Designing a minibinder against a Variovorax host attachment protein

An arginine stands out at this binding site, its long, positively charged side chain projecting from a helix near a strand of mostly nonpolar residues. It belongs to our target, a protein from Variovorax annotated as required for attachment to host cells. The sequence used may be a single domain.

Target sequence: MKSQWIVVANASLARIFRQARHGGLEPVEALTHAQSRMHPSELAENDQGGGERDHHDDRFEARNDIRRKEHVRFARALADRLDKGLAAHEFDSLTILAAKPFLGELRQQLSEAVSARIGVALNNDFTALTAADLAQRLQALHATGGVEMHGAS

The binder is a miniprotein of 67 residues with three helices.

Starting sequence: SPEEAPFAELRASFDNPEDARENLRFFIRISKLARDPDLKRAHAQAIRNLRIILRFLEEERRRRGGA

All structures and binding outcomes here are computational predictions, not measurements.

In the starting complex, the binder's first helix lies against target Leu122, Leu141 and Thr144. Its second helix faces that arginine, Arg107, along with the target stretch from Glu112 to Ala121, and its third reaches target Ala116 to Ile118. Each mutant carries one or two changes to the binder and is compared with the baseline, the best design up to that point.

Mutant 1. What happens to predicted binding with p.Glu22Trp and p.Leu33Val is that it falls sharply. Both positions are on the second helix, where Glu22 forms a salt bridge with target Arg107 and Leu33 rests against target Glu112. The mutant cannot be placed reliably on the target, so there are no new contacts to read. The bulky tryptophan, the shorter valine or both could be responsible. The starting design remains the baseline.

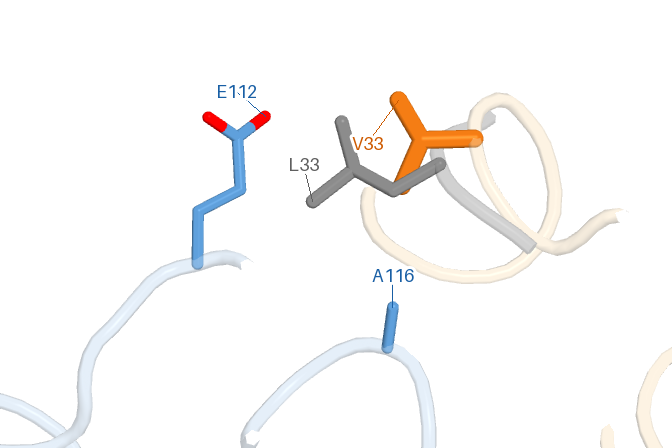
The p.Leu33Val change, with the old side chain in gray, the new one in orange, and target Glu112 and Ala116 in blue. These views use one predicted model apiece and draw its polar contacts as dashes; some don't hold up in repeat predictions, and the text doesn't count them.

Mutant 2. With p.Glu3Met, the modelled association with the target seems to hold. Glu3, near the beginning of the first helix, lies against target His150, while methionine only grazes target Glu148. This peripheral contact probably contributes little, and the change is not kept.

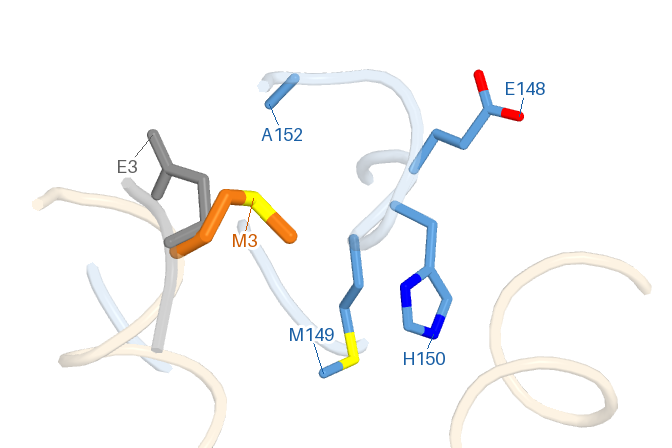
The p.Glu3Met change beside target Glu148, Met149 and His150.

Mutant 3. With p.Phe26His, predicted binding comes out far weaker than for the baseline. Phe26, on the second helix, nestles among target Arg107, Ser115 and Ile118, and with histidine no dependable arrangement of the complex emerges. Histidine is also a flat ring, but it is smaller and more polar, which suggests that this spot needs the nonpolar surface of phenylalanine. Phe26 stays.

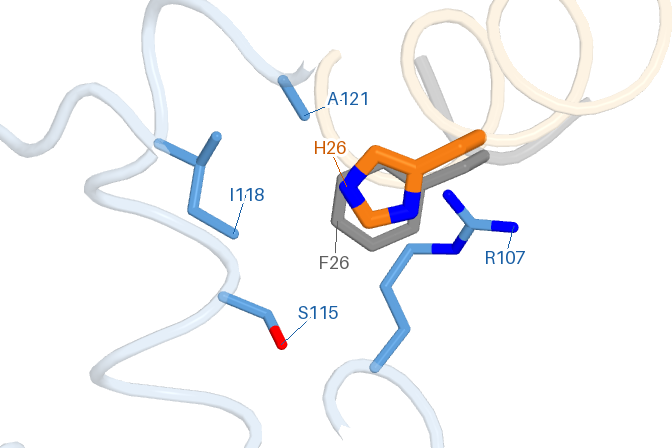
The p.Phe26His change among target Arg107, Ser115, Ile118 and Ala121.

Mutant 4. When p.Ala46Asn is introduced into the baseline, computed binding declines. Ala46, on the third helix, only brushes target Gly119, whereas asparagine forms a hydrogen bond to that residue's backbone. Elsewhere, binder Glu9 loses its packing against target Leu141. A new hydrogen bond need not be a net gain: the amide has to shed water, and its extra bulk may nudge the binder aside. Alanine is retained.

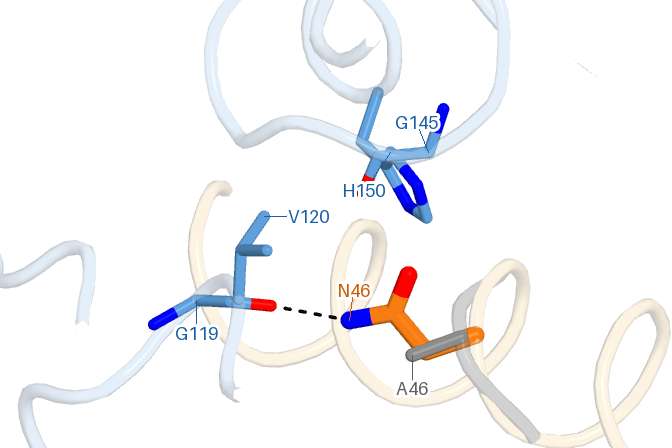
The p.Ala46Asn change near target Gly119, Val120 and Gly145.

Mutant 5. For p.Asp36Asn with p.Ala42Met, the prediction is a binder likely much looser than the baseline. Asp36, in the loop before the third helix, forms a salt bridge with target Lys2, and Ala42, within that helix, just reaches target Gly119. The mutant's position on the target is uncertain. Lost charge and crowding by methionine are both plausible causes, and neither change is kept.

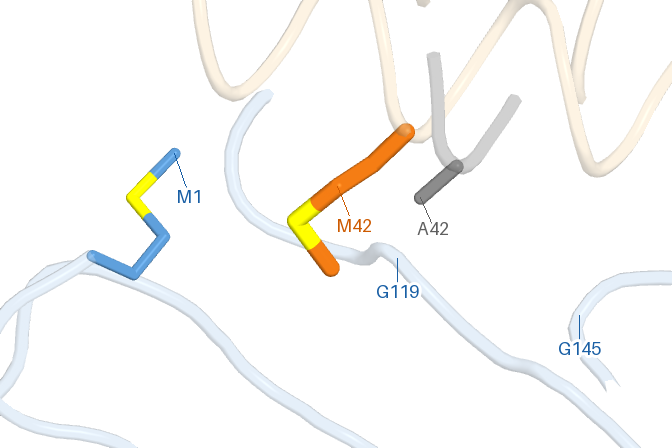
The p.Ala42Met change with target Met1, Gly119 and Gly145.

Mutant 6. What happens to predicted binding with p.Leu10Ile is that it goes up. Leu10, on the first helix, contacts target Leu122 and Thr144, while isoleucine sits against target Leu122 and Leu141. The two side chains are the same size but branch at different carbons, so the gain may reflect a better fit between the target's leucines. Ile10 enters the baseline.

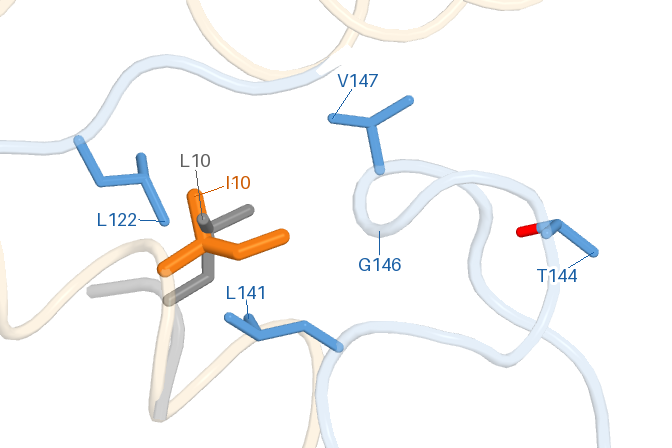
The p.Leu10Ile change among target Leu122, Leu141 and Thr144.

Mutant 7. With p.Pro6Ala, the modelled association seems to improve. In the current baseline, Pro6 on the first helix only skims target Ala140. Alanine settles against target Thr144, and farther away binder Asn23 gains a hydrogen bond to target Arg107. Alanine suits a helix and lacks proline's backbone constraint, which may let the binder seat itself better. Ala6 is carried forward.

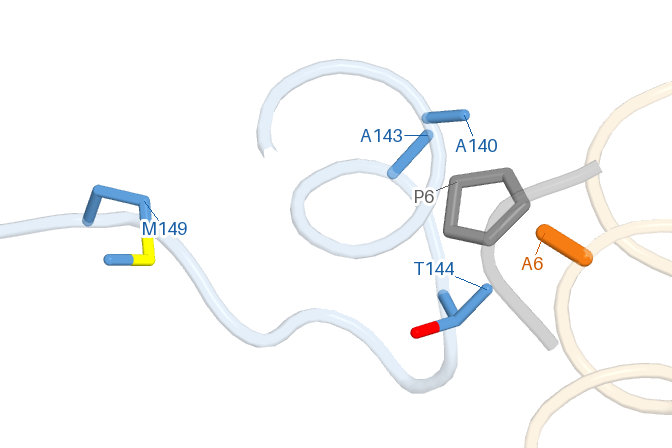
The p.Pro6Ala change beside target Ala140, Ala143 and Thr144.

Mutant 8. With p.Glu22Arg and p.Leu39Ser, predicted binding comes out weaker than for the baseline. Position 22 trades its salt bridge with target Arg107 for a close approach of two positive charges. On the third helix, Leu39 leans on target Arg117, whereas serine hardly reaches it or target Ala116. Binder His43 gains packing and a backbone hydrogen bond with target Ala116, but binder Ile10 loses target Thr144 and binder Asn23 loses its bond to Arg107. Repulsion and reduced packing could both contribute. The pair is dropped.

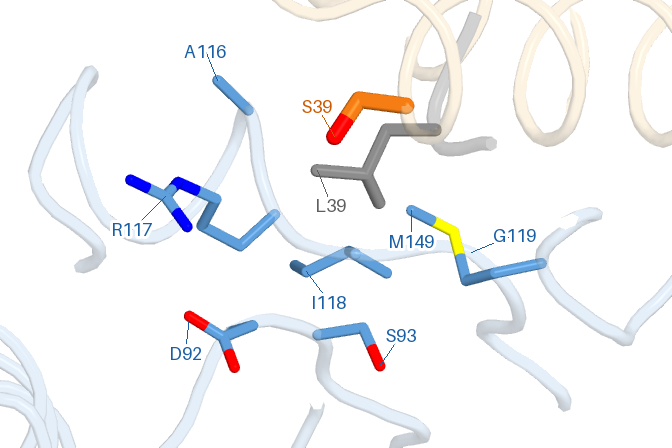
The p.Leu39Ser change near target Ala116, Arg117 and Ile118.

Mutant 9. When p.Leu33Ile is introduced into the baseline, computed binding holds steady. Isoleucine keeps leucine's contact with target Glu112 and also reaches target Ala116, but the hydrogen bond from binder Asn23 to target Arg107 disappears. The gain and the loss may roughly cancel. The baseline is unchanged.

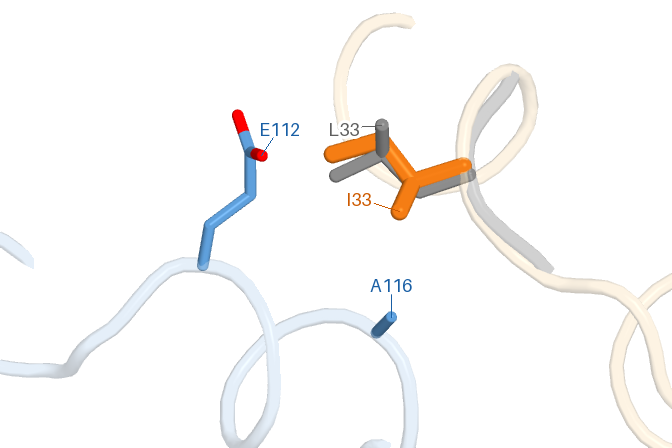
The p.Leu33Ile change beside target Glu112 and Ala116.

Mutant 10. For p.Ile10Thr with p.Ala42His, the binder is expected to be much looser than the baseline. Ile10 here touches target Leu122, Leu141 and Thr144, and the smaller, more polar threonine keeps only Leu122. At position 42, alanine's light touch on target Gly119 gives way to histidine lying against target Gly145 and Val147. Thinner nonpolar packing at position 10 may be costly, as may the bulk at 42, but the two cannot be separated. Both are discarded.

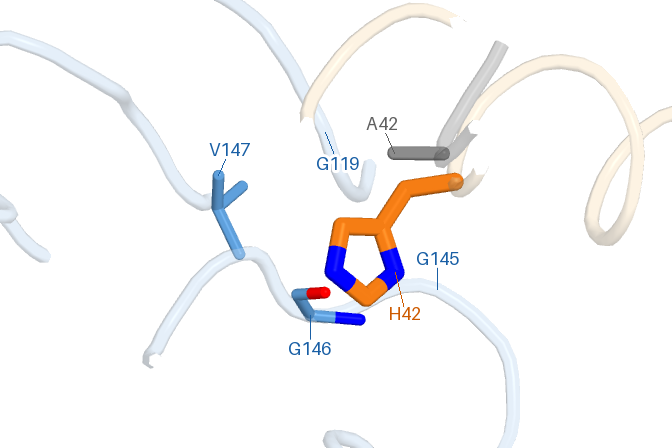
The p.Ala42His change with target Gly119, Gly145, Gly146 and Val147.

Mutant 11. What happens to predicted binding with p.Asn16Ile and p.Leu33Ile is that it rises. Position 16, in the loop after the first helix, has only a glancing contact with target Lys100 before and after. Ile33 again adds target Ala116 to its contact with Glu112, this time without the loss of binder Asn23's hydrogen bond. Since p.Leu33Ile alone is neutral on this same baseline, Ile16 seems to matter, either alone or in combination, although its contacts do not show why. Both join the baseline.

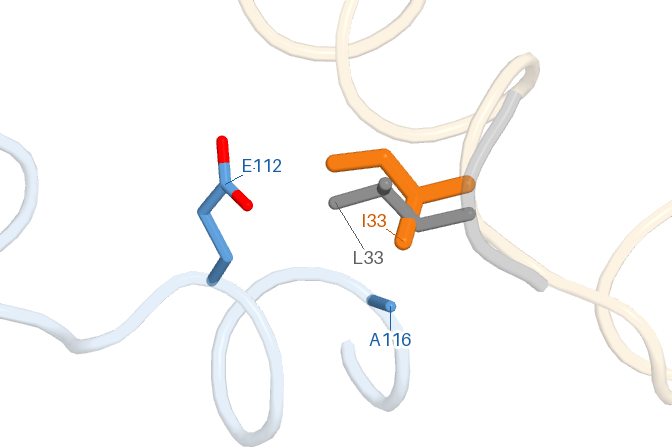
The p.Leu33Ile change in this mutant, with target Glu112 and Ala116.

Mutant 12. With p.Phe26Trp and p.His43Ala, the modelled association seems to deteriorate severely. Phe26 fits against target Arg107, Ser115 and Ile118, and His43, on the third helix, hydrogen bonds to the backbone of that same Ile118. The mutant yields no trustworthy complex. Tryptophan may be too large for the space, and alanine has no side chain able to make the bond, so either could be at fault. Neither is kept.

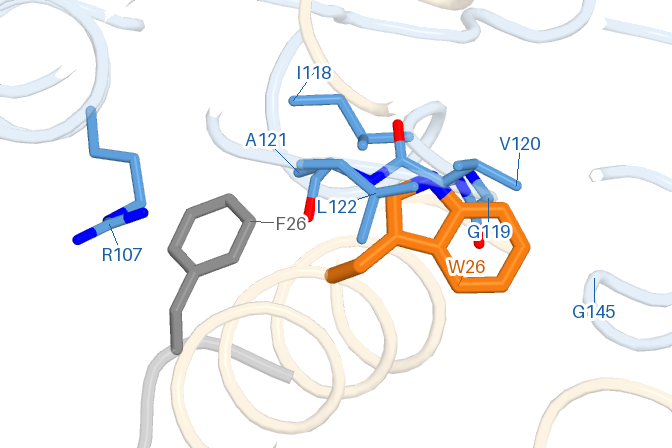
The p.Phe26Trp change, overlaid on the earlier design's pose, with target Arg107, Ile118 and Ala121.

Mutant 13. With p.Glu58Arg, predicted binding comes out weaker than for the baseline. Position 58 lies far along the third helix, and neither side chain makes a lasting contact with the target. The contacts therefore do not explain the result, though reversing a charge might affect the binder's own fold or its longer-range electrostatics. Glu58 stays.

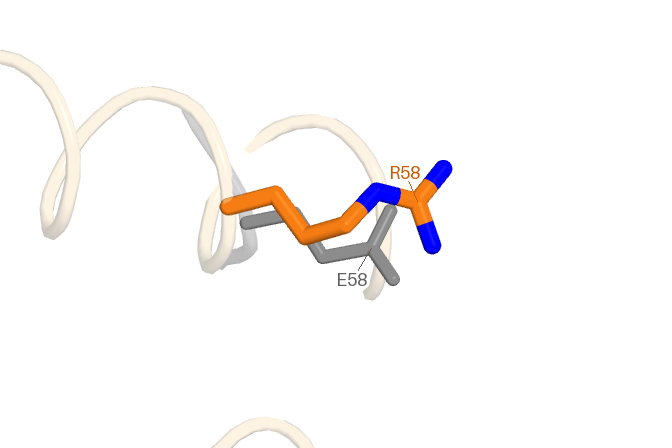
The p.Glu58Arg change, with no target residue near enough to be drawn.

Mutant 14. When p.Pro2Gly and p.Ala6Ile are introduced into the baseline, computed binding declines. Pro2, at the start of the first helix, brushes target Ala143, and glycine gives up that contact. Ala6 now rests on target Ala143 and Thr144, while isoleucine meets Ala140 and Thr144. Glycine may fray the end of the helix, or isoleucine may be too bulky for close seating. The baseline keeps Pro2 and Ala6.

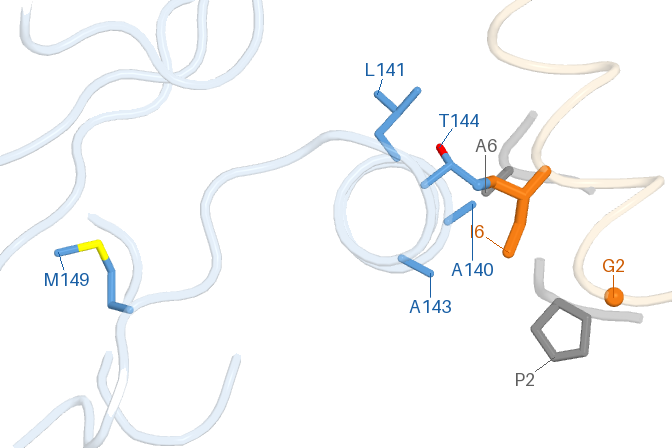
The p.Ala6Ile and p.Pro2Gly changes near target Ala140, Ala143 and Thr144.

Mutant 15. For p.Glu9Ala, the prediction is a binder likely on par with the baseline. Glu9, on the first helix, forms a salt bridge with target Arg137 and lies against target Leu141. Alanine retains only a faint touch on Leu141. The bridge apparently adds little, as is common when water competes well for both charges. The change is not adopted.

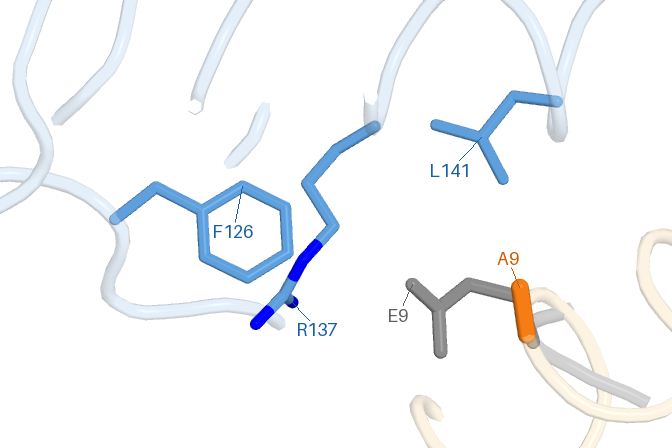
The p.Glu9Ala change with target Phe126, Arg137 and Leu141.

Mutant 16. What happens to predicted binding with p.Glu22Arg and p.Phe27Met is that it drops steeply. Glu22 pairs with target Arg107, while Phe27, also on the second helix, covers target Ile118, Gly119, Val120 and Ala121. No reliable placement is found for the mutant. Arginine may again repel Arg107, and flexible methionine may be a poor substitute for a broad, flat ring, but neither effect is isolated. Both changes are dropped.

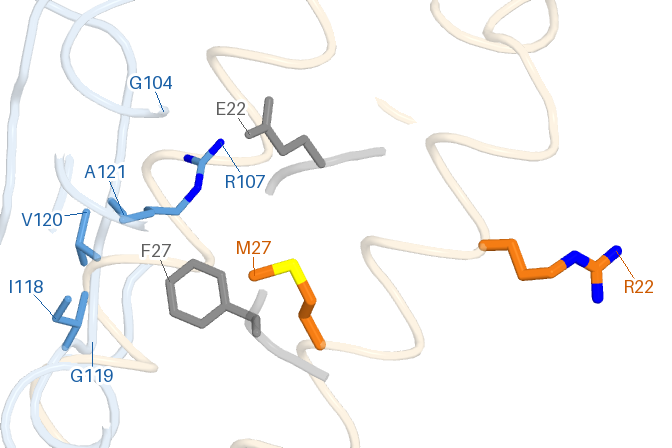
The p.Phe27Met and p.Glu22Arg changes, overlaid on the earlier design's pose, with target Arg107 and Ile118 to Ala121.

Mutant 17. With p.Glu22Ala and p.Phe56Gln, the modelled association seems to improve. Alanine gives up the salt bridge and scarcely reaches target Arg107. Position 56, on the third helix, has no persistent target contact in either form, and elsewhere binder Ala42 now rests against target Gly119. The bridge is evidently dispensable in this setting. A small residue at 22 may allow closer seating, or glutamine may suit the binder's own structure, so the credit stays with the pair. Both are carried forward.

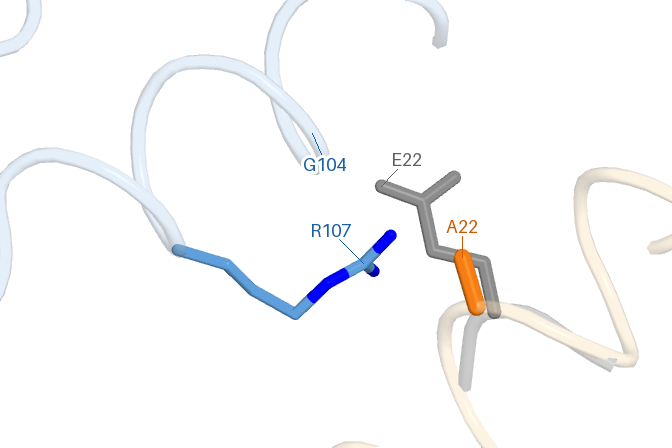
The p.Glu22Ala change beside target Gly104 and Arg107.

Mutant 18. With p.Ser13Thr and p.Phe26Thr, predicted binding comes out far weaker than for the baseline. Ser13, on the first helix, touches target Asn123, and Phe26 still lies among target Arg107, Ser115 and Ile118. How the mutant would sit on the target is unclear. Loss of the phenyl ring is a likely cause, in keeping with p.Phe26His, although Thr13 may contribute. The baseline stands.

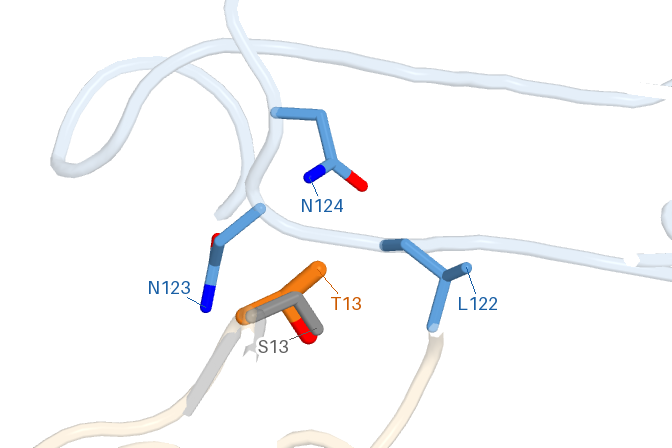
The p.Ser13Thr change, overlaid on the earlier design's pose, with target Leu122, Asn123 and Asn124.

Mutant 19. When p.Asn23Asp is introduced into the baseline, computed binding declines sharply. Asn23, on the second helix, hydrogen bonds to target Arg107 and to the backbone of target Ala121. Aspartate forms a salt bridge with Arg107 but loses the backbone bond. Binder Phe14, Asp15 and Ile30 also lose their respective contacts with target Leu122, Lys100 and Ala116. An amide can donate a hydrogen bond and a carboxylate cannot, so Asn23 plausibly holds the binder in register on the strand. It is retained.

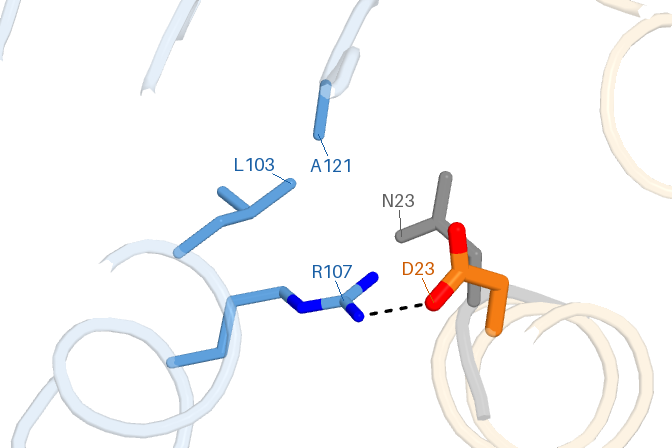
The p.Asn23Asp change with target Leu103, Arg107 and Ala121.

The best design overall is mutant 17, which is predicted to bind far better than the starting design. It carries p.Pro6Ala, p.Leu10Ile, p.Asn16Ile, p.Glu22Ala, p.Leu33Ile and p.Phe56Gln, and its interface is modelled with confidence.

Final sequence: SPEEAAFAEIRASFDIPEDARANLRFFIRISKIARDPDLKRAHAQAIRNLRIILRQLEEERRRRGGA

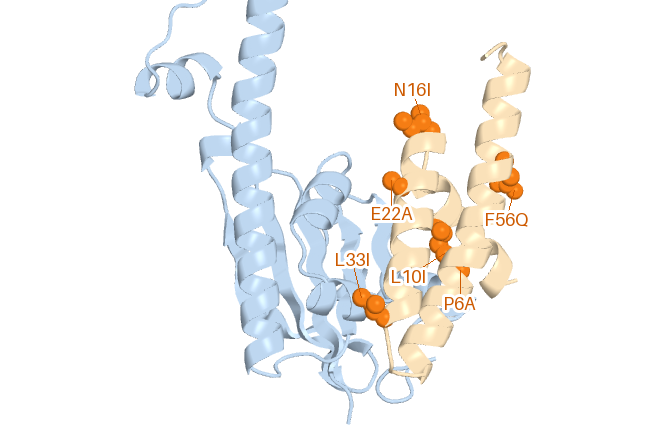
The whole final complex, with the target in pale blue, the binder in pale orange and the side chains that differ from the start as orange spheres.

What does this target want from a binder? The predictions favor a core on the second helix, with phenylalanine at 26 against target Arg107, Ser115 and Ile118, and asparagine at 23 linking Arg107 to the backbone of target Ala121. Single changes support both choices. Binder Phe27 across target Ile118 to Ala121, binder His43 on the Ile118 backbone and binder Leu39 against target Arg117 also look worth keeping, though their evidence comes from paired changes.

Around that core, the predictions favor isoleucine at binder position 10, against target Leu122, and alanine at 6, against target Thr144. Position 33 accepts leucine or isoleucine, and the latter is favored together with isoleucine at 16. Positions 42 and 46, facing target Gly119, appear best left small, with the clearer evidence at 46.

Salt bridges need to be judged individually. The best design keeps acidic residues opposite target Lys2 and Lys100, yet it does without the bridge from binder position 22, and the one from binder Glu9 appears optional. The predictions argue against arginine or tryptophan at 22, each seen only in pairs, and against arginine at 58. Above all, they disfavor replacing the phenyl ring at 26 or trading the backbone hydrogen bond of Asn23 for a charge pair.